The starting design is an antibody Fv that sits mainly on two loops of its target, the head decoration protein of Odoribacter splanchnicus. Every structure and binding outcome here is a computed prediction, not a measurement.

Target sequence: MTVVNLVNEPQGVITGNDNIVIVNYFDGIRGGRSLDLTGYTEKFVKAGHILIETSDGKIQPLPVSEEAYTPLGNESASKYYGVLVATIPASKPFAAIMTRGTINPKAAPYTMSAELIAALKTALPLIDYQED

Starting design: VH: EVQLVESGGGVVQPGGSLRLSCAVSGFTSSFIVLHWVRQAPGKGLDWVSLIRWDLGITYYADSVKGRFTISRDSSKNSLYLQMNSLRTEDTALYYCAKNPEPTPGSSNLGIDIWGQGTMVTVSS VL: DIQMTQSPSSLSASVGDRVTITCRASQSIDKKLNWYQQKPGKAPKLLIYVADKLQSGVPSRFSGSGSGTDFTLTISSLQPEDFATYYCQQTESKTKTFGPGTKVDIK

The two are predicted to dock like this:
Amino acid sequence: MTVVNLVNEPQGVITGNDNIVIVNYFDGIRGGRSLDLTGYTEKFVKAGHILIETSDGKIQPLPVSEEAYTPLGNESASKYYGVLVATIPASKPFAAIMTRGTINPKAAPYTMSAELIAALKTALPLIDYQED
Amino acid sequence: EVQLVESGGGVVQPGGSLRLSCAVSGFTSSFIVLHWVRQAPGKGLDWVSLIRWDLGITYYADSVKGRFTISRDSSKNSLYLQMNSLRTEDTALYYCAKNPEPTPGSSNLGIDIWGQGTMVTVSS
Amino acid sequence: DIQMTQSPSSLSASVGDRVTITCRASQSIDKKLNWYQQKPGKAPKLLIYVADKLQSGVPSRFSGSGSGTDFTLTISSLQPEDFATYYCQQTESKTKTFGPGTKVDIK
């Protein structure tokens, strides 16, 4: 499924799911950070992916295990940073990052557990979750 | 330190049932993935099943699907493998095994912690 | 299930030799391949994950390479403790299939 981007570049076509998972964008760090994709094995980082900041300031995708996000543990030195706004190729990991807006967690690239959503509501209080 | 100790192996006839247990200690997180991996005497490693502990997500090798059930009991810190309709080719040493705890940015990890194994023999 | 093959099935080598073991998947698994070492009577030990990333505590003489269907484990200078059986494992599919193993014996 394909959403045609108005920008005619060879990089990637925004999938139709990007505008389903990102329901409302109100504020963020548009084009502001390169992702550190050490250990990341997929060809794309998909819109809606939860982003974290490591203790040394790197921005990384939240780990996924068996098609579900792995929440940060209570003792983690990393913290939740924002939500990826648009799908990007892993080879060009330039991320537009939402810090205020609405996501549809059922459209997220991987399963968002209730534990994760509760943690995100605390850490990213300006992000809302569409329940329908 | 995470430790995995298997039990419940034994000798059983074809068509029989057996439940393996794995006592898990040293957990600091419920986000772990646990596996059963078996190895027939003198043979290679054969992946059987996994469970993601917190969500109960399970996958099975085709050779055991429908016959084996992986489960866990958080109150006993235990992983189980219920094996039904056992066949002679199920004879193996059965390991309980664990993926590393995820680190930020690391989504696809191998199996770093293994138990000692429990032997299952299926023979007439 | 994705089938994995390994070559050679066994080899003999001397301390100090460079050893190369190959693993082939029946379909592309990108870089989703791990390597394990197993000594007789012991549980396997993870060496390499994501085709080429060294597990913590594993000596730098071990290295991995490859992508797609063909993968290689290399031991640059074989040590006495490296005589073991080596397994690859794919993690692309839900079923985490192992290769049949390569036994490395002392010459």

Binder residues carry HC (heavy chain) or LC (light chain) and are numbered sequentially along each chain; unprefixed residues are the target's. On one loop, HC Arg52 hydrogen-bonds to the backbone of Ser65, Ala68 and Tyr69, while LC Lys96 forms a salt bridge with Glu66. On the other, LC Lys32 pairs with Glu42, and LC Asp30 with Lys43. Each candidate is built on and compared with the baseline, the best design so far.

## Candidate 1

Problem: HC S107D replaces a serine hydrogen-bonded to the Val64 backbone, and LC K96S the lysine paired with Glu66. What do they do to binding?

Solution: They greatly weaken predicted binding, and no reliable pose emerges. Removing positive charge and adding negative charge probably suits this acidic loop poorly.

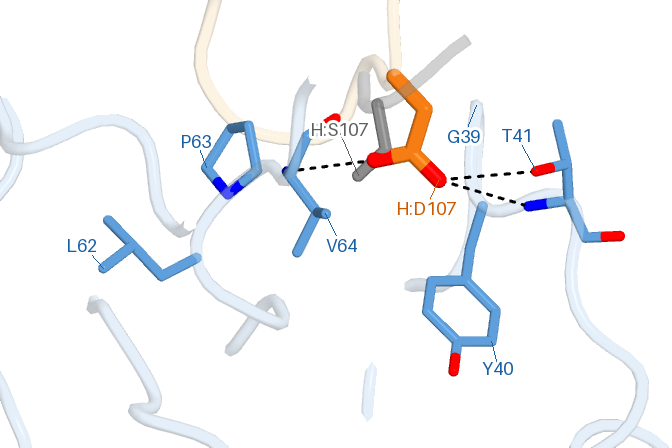
HC S107D near Thr41 and Val64, with the old side chain gray, the new one orange and target residues blue. In every panel, a dashed line is a polar contact in that particular model; the text counts only contacts that most of the models share.

## Candidate 2

Problem: HC L50Y changes a leucine resting against Glu66, and HC G105W a glycine grazing Thr38, Gln60 and their neighbors. Might this variant be expected to bind differently?

Solution: Yes, poorer binding is expected. HC Tyr50 hydrogen-bonds to Glu66, and HC Trp105 to Thr41 and the Asp36 and Thr38 backbone, but these gains do not explain the decline.

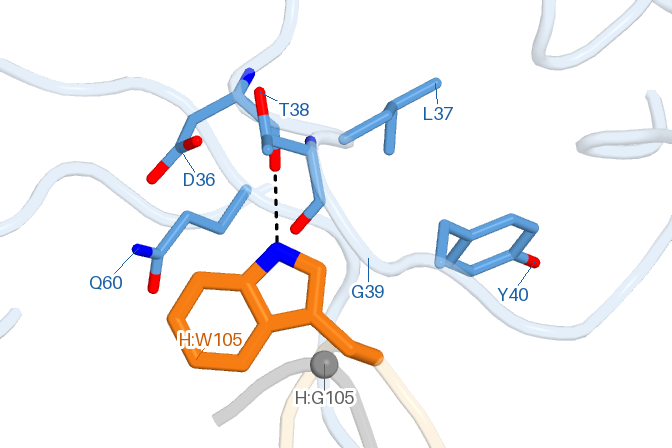
HC G105W near Asp36, Thr38 and Gln60, with the old binder overlaid on the new pose.

## Candidate 3

Problem: HC R52Q replaces the arginine holding the Ser65, Ala68 and Tyr69 backbone, and HC N108G an asparagine against Thr41. In what direction, if any, would binding move?

Solution: Sharply downward, in the prediction, with no dependable pose. Glutamine may be too short to reproduce arginine's hydrogen bonds, though either mutation could be responsible.

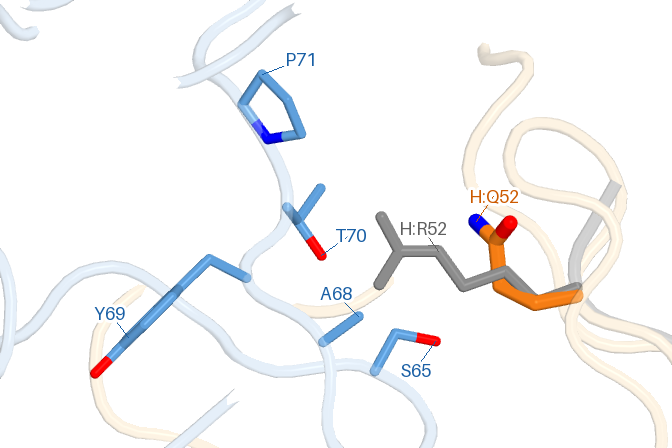
HC R52Q beside Ser65, Ala68 and Tyr69.

## Candidate 4

Problem: HC L50H changes the leucine against Glu66, and HC R52I the same backbone-binding arginine. What's the verdict?

Solution: Unfavorable, with far weaker predicted binding and an uncertain pose. Isoleucine's side chain cannot donate hydrogen bonds, which plausibly contributes.

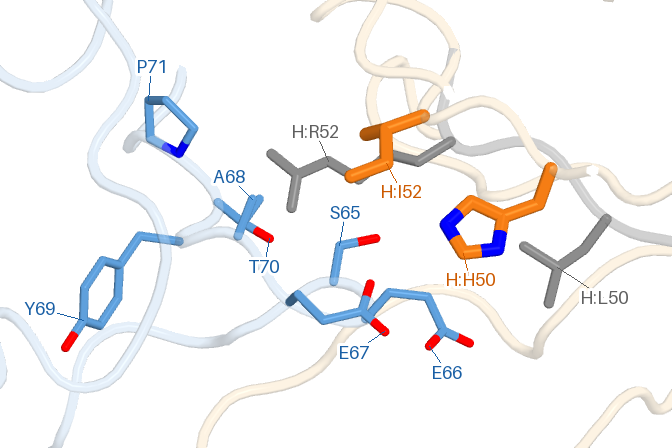
HC R52I and HC L50H along the loop from Ser65 to Pro71.

## Candidate 5

Problem: LC K31I and LC K94R replace lysines that make no lasting target contact. What do they do to binding?

Solution: They strengthen predicted binding, and both enter the baseline. LC Arg94 forms a salt bridge with Glu67, LC Ile31 brushes Thr41, and HC Pro104 settles against Gln60. The new charge pair is the likeliest cause, although it is not tested alone.

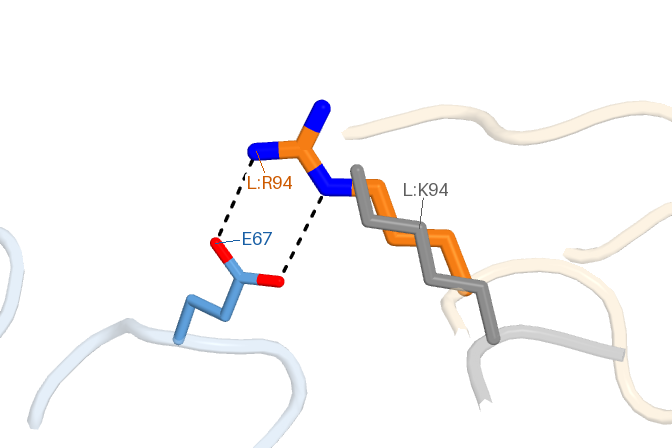
LC K94R beside Glu67.

## Candidate 6

Problem: HC L50Y alters the leucine against Glu66, and HC P102L a proline lying on Pro63 and Thr70. Might binding be expected to change?

Solution: Yes, much poorer binding is expected, with no trustworthy pose. Tyrosine may crowd its site, or the binder's loop may need proline's rigidity.

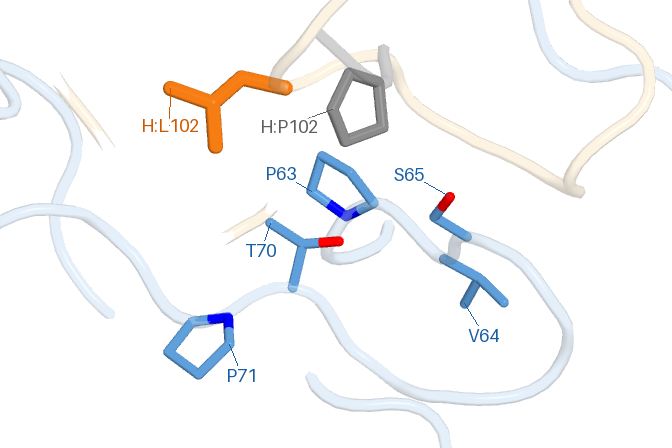
HC P102L near Pro63 and Thr70.

## Candidate 7

Problem: HC L50K puts a positive charge in place of the leucine touching Glu66. Which way, if any, would binding move?

Solution: Predicted binding falls steeply. HC Lys50 forms a salt bridge with Glu66, but LC Lys96 loses its own, and HC Pro104 leaves Gln60. Since the tyrosine and histidine candidates also decline, this position seems to prefer a moderately sized nonpolar side chain.

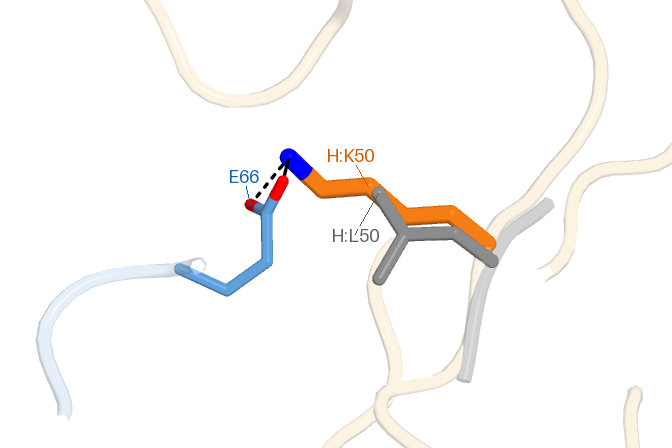
HC L50K beside Glu66.

## Candidate 8

Problem: LC V50S replaces a valine against Thr41, and LC K96H the lysine paired with Glu66. What's the verdict?

Solution: Unfavorable, with weaker computed binding. Both new residues only skim those partners, probably because serine offers less packing surface and histidine is shorter than lysine and mostly uncharged.

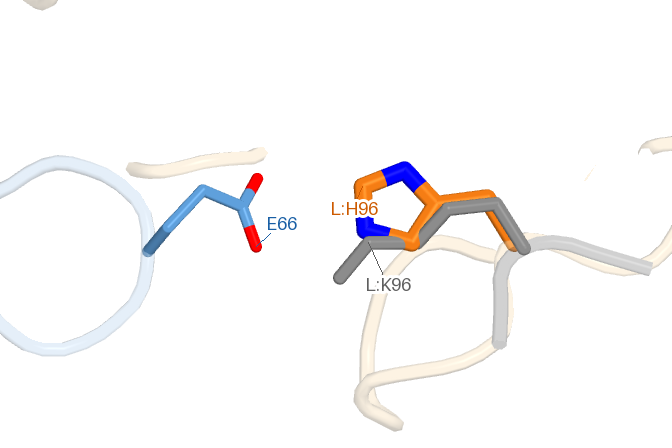
LC K96H beside Glu66.

## Candidate 9

Problem: HC R52E reverses the charge of the backbone-binding arginine, and HC P102Q replaces the proline on Pro63 and Thr70. What does this do to binding?

Solution: It greatly weakens modelled binding. The pose changes, leaving HC Glu52 just grazing Pro63 and HC Gln102 grazing Gln60. Glutamate cannot donate arginine's hydrogen bonds and may be repelled by the acidic loop; losing proline could also matter.

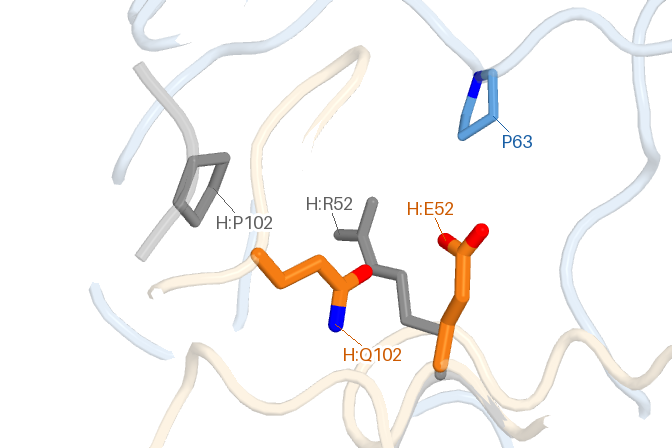
HC R52E and HC P102Q with Pro63, the old binder overlaid on the new pose.

## Candidate 10

Problem: HC T103L enlarges a threonine in faint contact with Pro63 and Val64. Might this variant bind differently?

Solution: No; predicted binding is similar, and the baseline stays. HC Leu103 merely brushes Pro63, suggesting its extra bulk finds little to rest against.

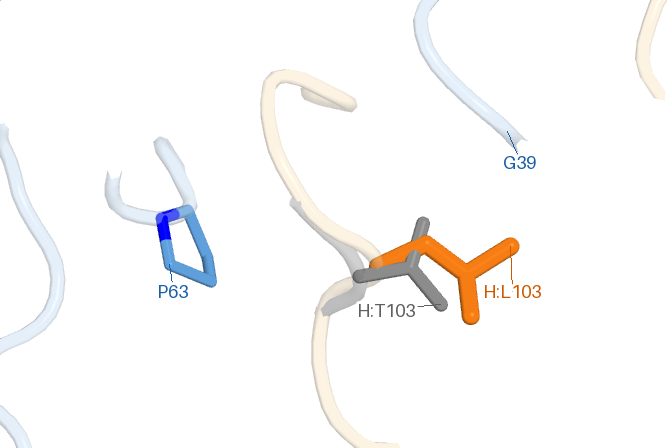
HC T103L near Gly39 and Pro63.

## Candidate 11

Problem: HC L55T shortens a leucine that leans on Ser113. In what direction, if any, would binding move?

Solution: Downward, by prediction. HC Thr55 scarcely reaches Ala68 and Ser113, and HC Arg52 loses its packing against Ser65. Leucine may both fill this edge and support the arginine.

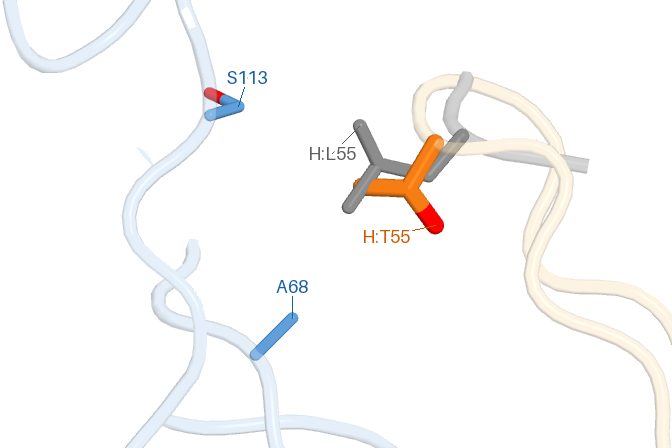
HC L55T near Ala68 and Ser113.

## Candidate 12

Problem: HC T103S trims the threonine that skims Pro63 and Val64. What's the verdict?

Solution: Neutral. Predicted binding is about unchanged, so threonine stays. HC Ser103 grazes Pro63, and HC Asn108 gains packing against Thr41. With leucine also tolerated, this side chain appears to matter little.

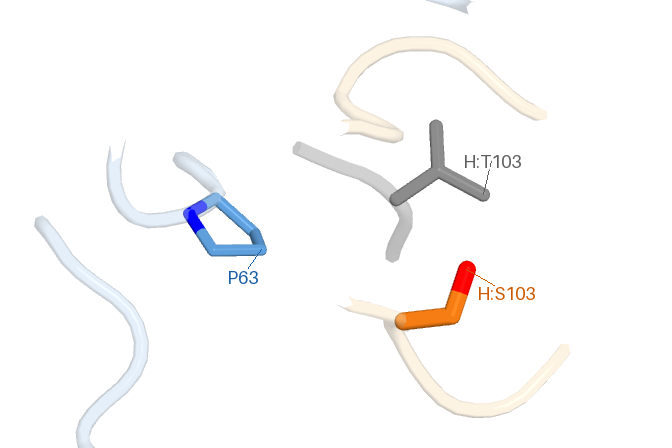
HC T103S beside Pro63.

## Candidate 13

Problem: HC N99R replaces an asparagine with no consistent target contact. What does it do to binding?

Solution: It strengthens predicted binding and joins the baseline. HC Arg99 hydrogen-bonds to Ser65 and forms a salt bridge with Glu66, while the HC Gly105 backbone bonds to Gln60. Some packing elsewhere is lost, but arginine's long reach to the acidic loop from an unused position apparently outweighs that.

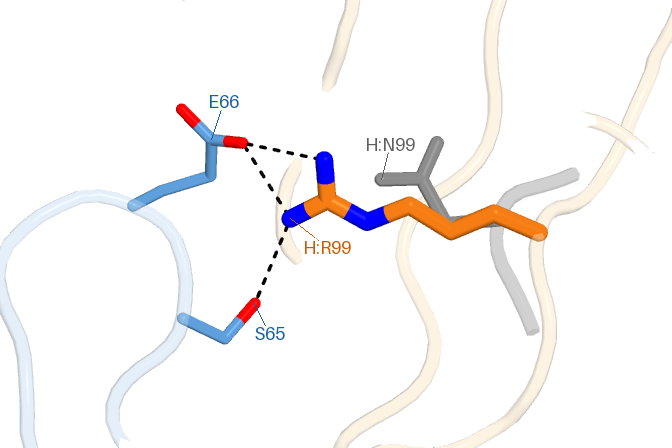
HC N99R beside Ser65 and Glu66.

## Candidate 14

Problem: HC I32P changes an isoleucine without lasting target contact, and HC G105S the glycine whose backbone bonds to Gln60. Might binding be expected to shift?

Solution: Yes, poorer binding is expected. HC Pro32 likewise makes no stable contact, and HC Ser105 loses the Gln60 bond. That loss may be responsible, or proline may distort its own loop.

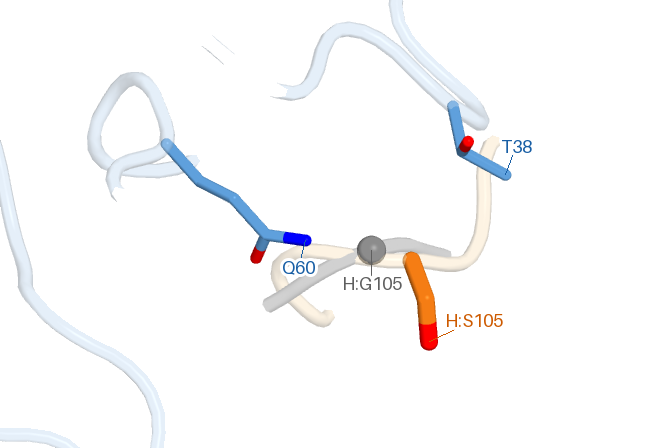
HC G105S near Thr38 and Gln60.

## Candidate 15

Problem: HC Y59F removes the hydroxyl from a tyrosine against Glu66, and HC G105K replaces the glycine bonded to Gln60. Which way, if any, would binding move?

Solution: Upward, in the prediction, and both mutations are kept. HC Phe59 lies against Glu66 and Glu67. HC Lys105 forms a salt bridge with Asp36, hydrogen-bonds to the Thr38 backbone, and bonds to Thr41 through its own backbone. Nearby packing also rearranges. Lysine supplies a charge that tryptophan and serine lack, which may explain the gain, but none of them is tested alone.

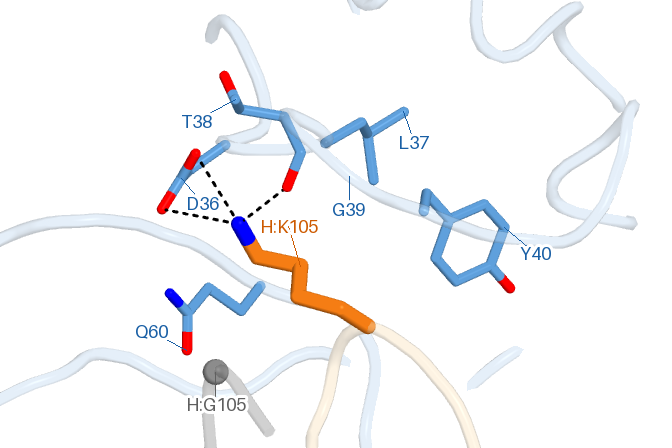
HC G105K near Asp36 and Thr38, with the old binder overlaid on the new pose.

## Candidate 16

Problem: HC K105S replaces the lysine engaging Asp36, Thr38 and Thr41, and HC N108G an asparagine now hydrogen-bonded to Thr41. What's the verdict?

Solution: Unfavorable, with far weaker predicted binding. HC Ser105 only brushes Thr38 and Gly39, and HC Gly108 loses steady contact. LC Lys96 regains a salt bridge with Glu66, apparently too little to offset the loosened hold on the Thr41 loop.

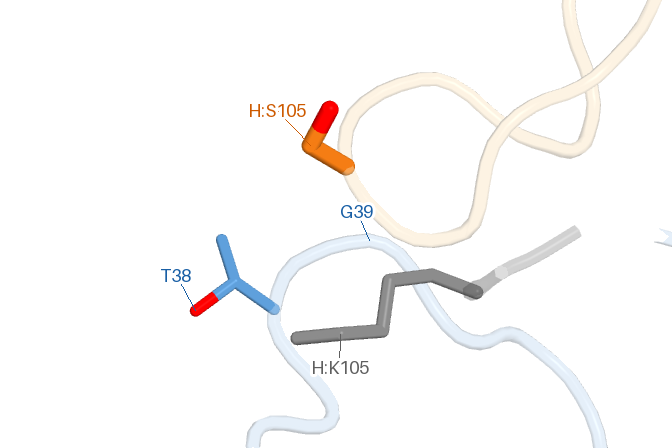
HC K105S near Thr38 and Gly39, with the old binder overlaid on the new pose.

## The resulting design

Candidate 15 is the best overall, with far better predicted binding than the start. It carries HC Y59F, N99R and G105K, plus LC K31I and K94R.

Final design: VH: EVQLVESGGGVVQPGGSLRLSCAVSGFTSSFIVLHWVRQAPGKGLDWVSLIRWDLGITFYADSVKGRFTISRDSSKNSLYLQMNSLRTEDTALYYCAKRPEPTPKSSNLGIDIWGQGTMVTVSS VL: DIQMTQSPSSLSASVGDRVTITCRASQSIDIKLNWYQQKPGKAPKLLIYVADKLQSGVPSRFSGSGSGTDFTLTISSLQPEDFATYYCQQTESRTKTFGPGTKVDIK

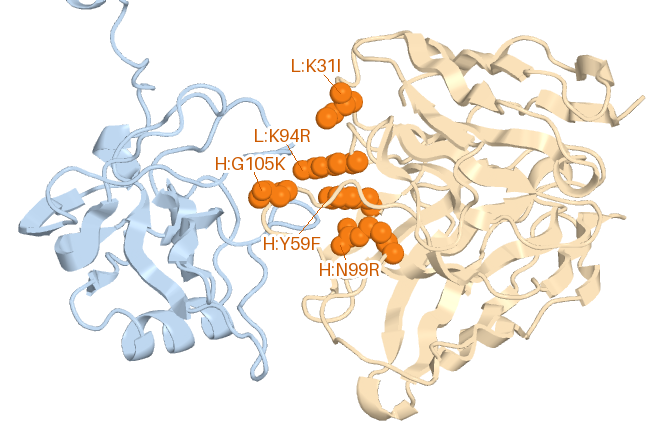
The whole final complex, with the target pale blue, the binder pale orange and side chains that differ from the start as orange spheres.

## What this target wants

The predictions favor long, positive side chains that reach the target's acidic loop residues: HC Arg99 for Glu66, LC Arg94 for Glu67, HC Lys105 for Asp36 and LC Lys32 for Glu42. Only HC Arg99 has its benefit shown in isolation.

They also favor keeping hydrogen-bond donors, with HC Arg52 on the Ser65, Ala68 and Tyr69 backbone and HC Asn108 at Thr41. Nonpolar packing surrounds these bonds: HC Leu50 and HC Phe59 on Glu66, HC Leu55 on Ser113, HC Pro102 on Pro63 and Thr70, and LC Val50 on Thr41. HC Thr103 tolerates either leucine or serine.

The predictions argue against shortening established contact residues, adding negative charge near the acidic loop, or placing lysine at HC position 50. An added contact is no guarantee of improvement, and new positive charges fare best at positions whose side chains previously contribute little.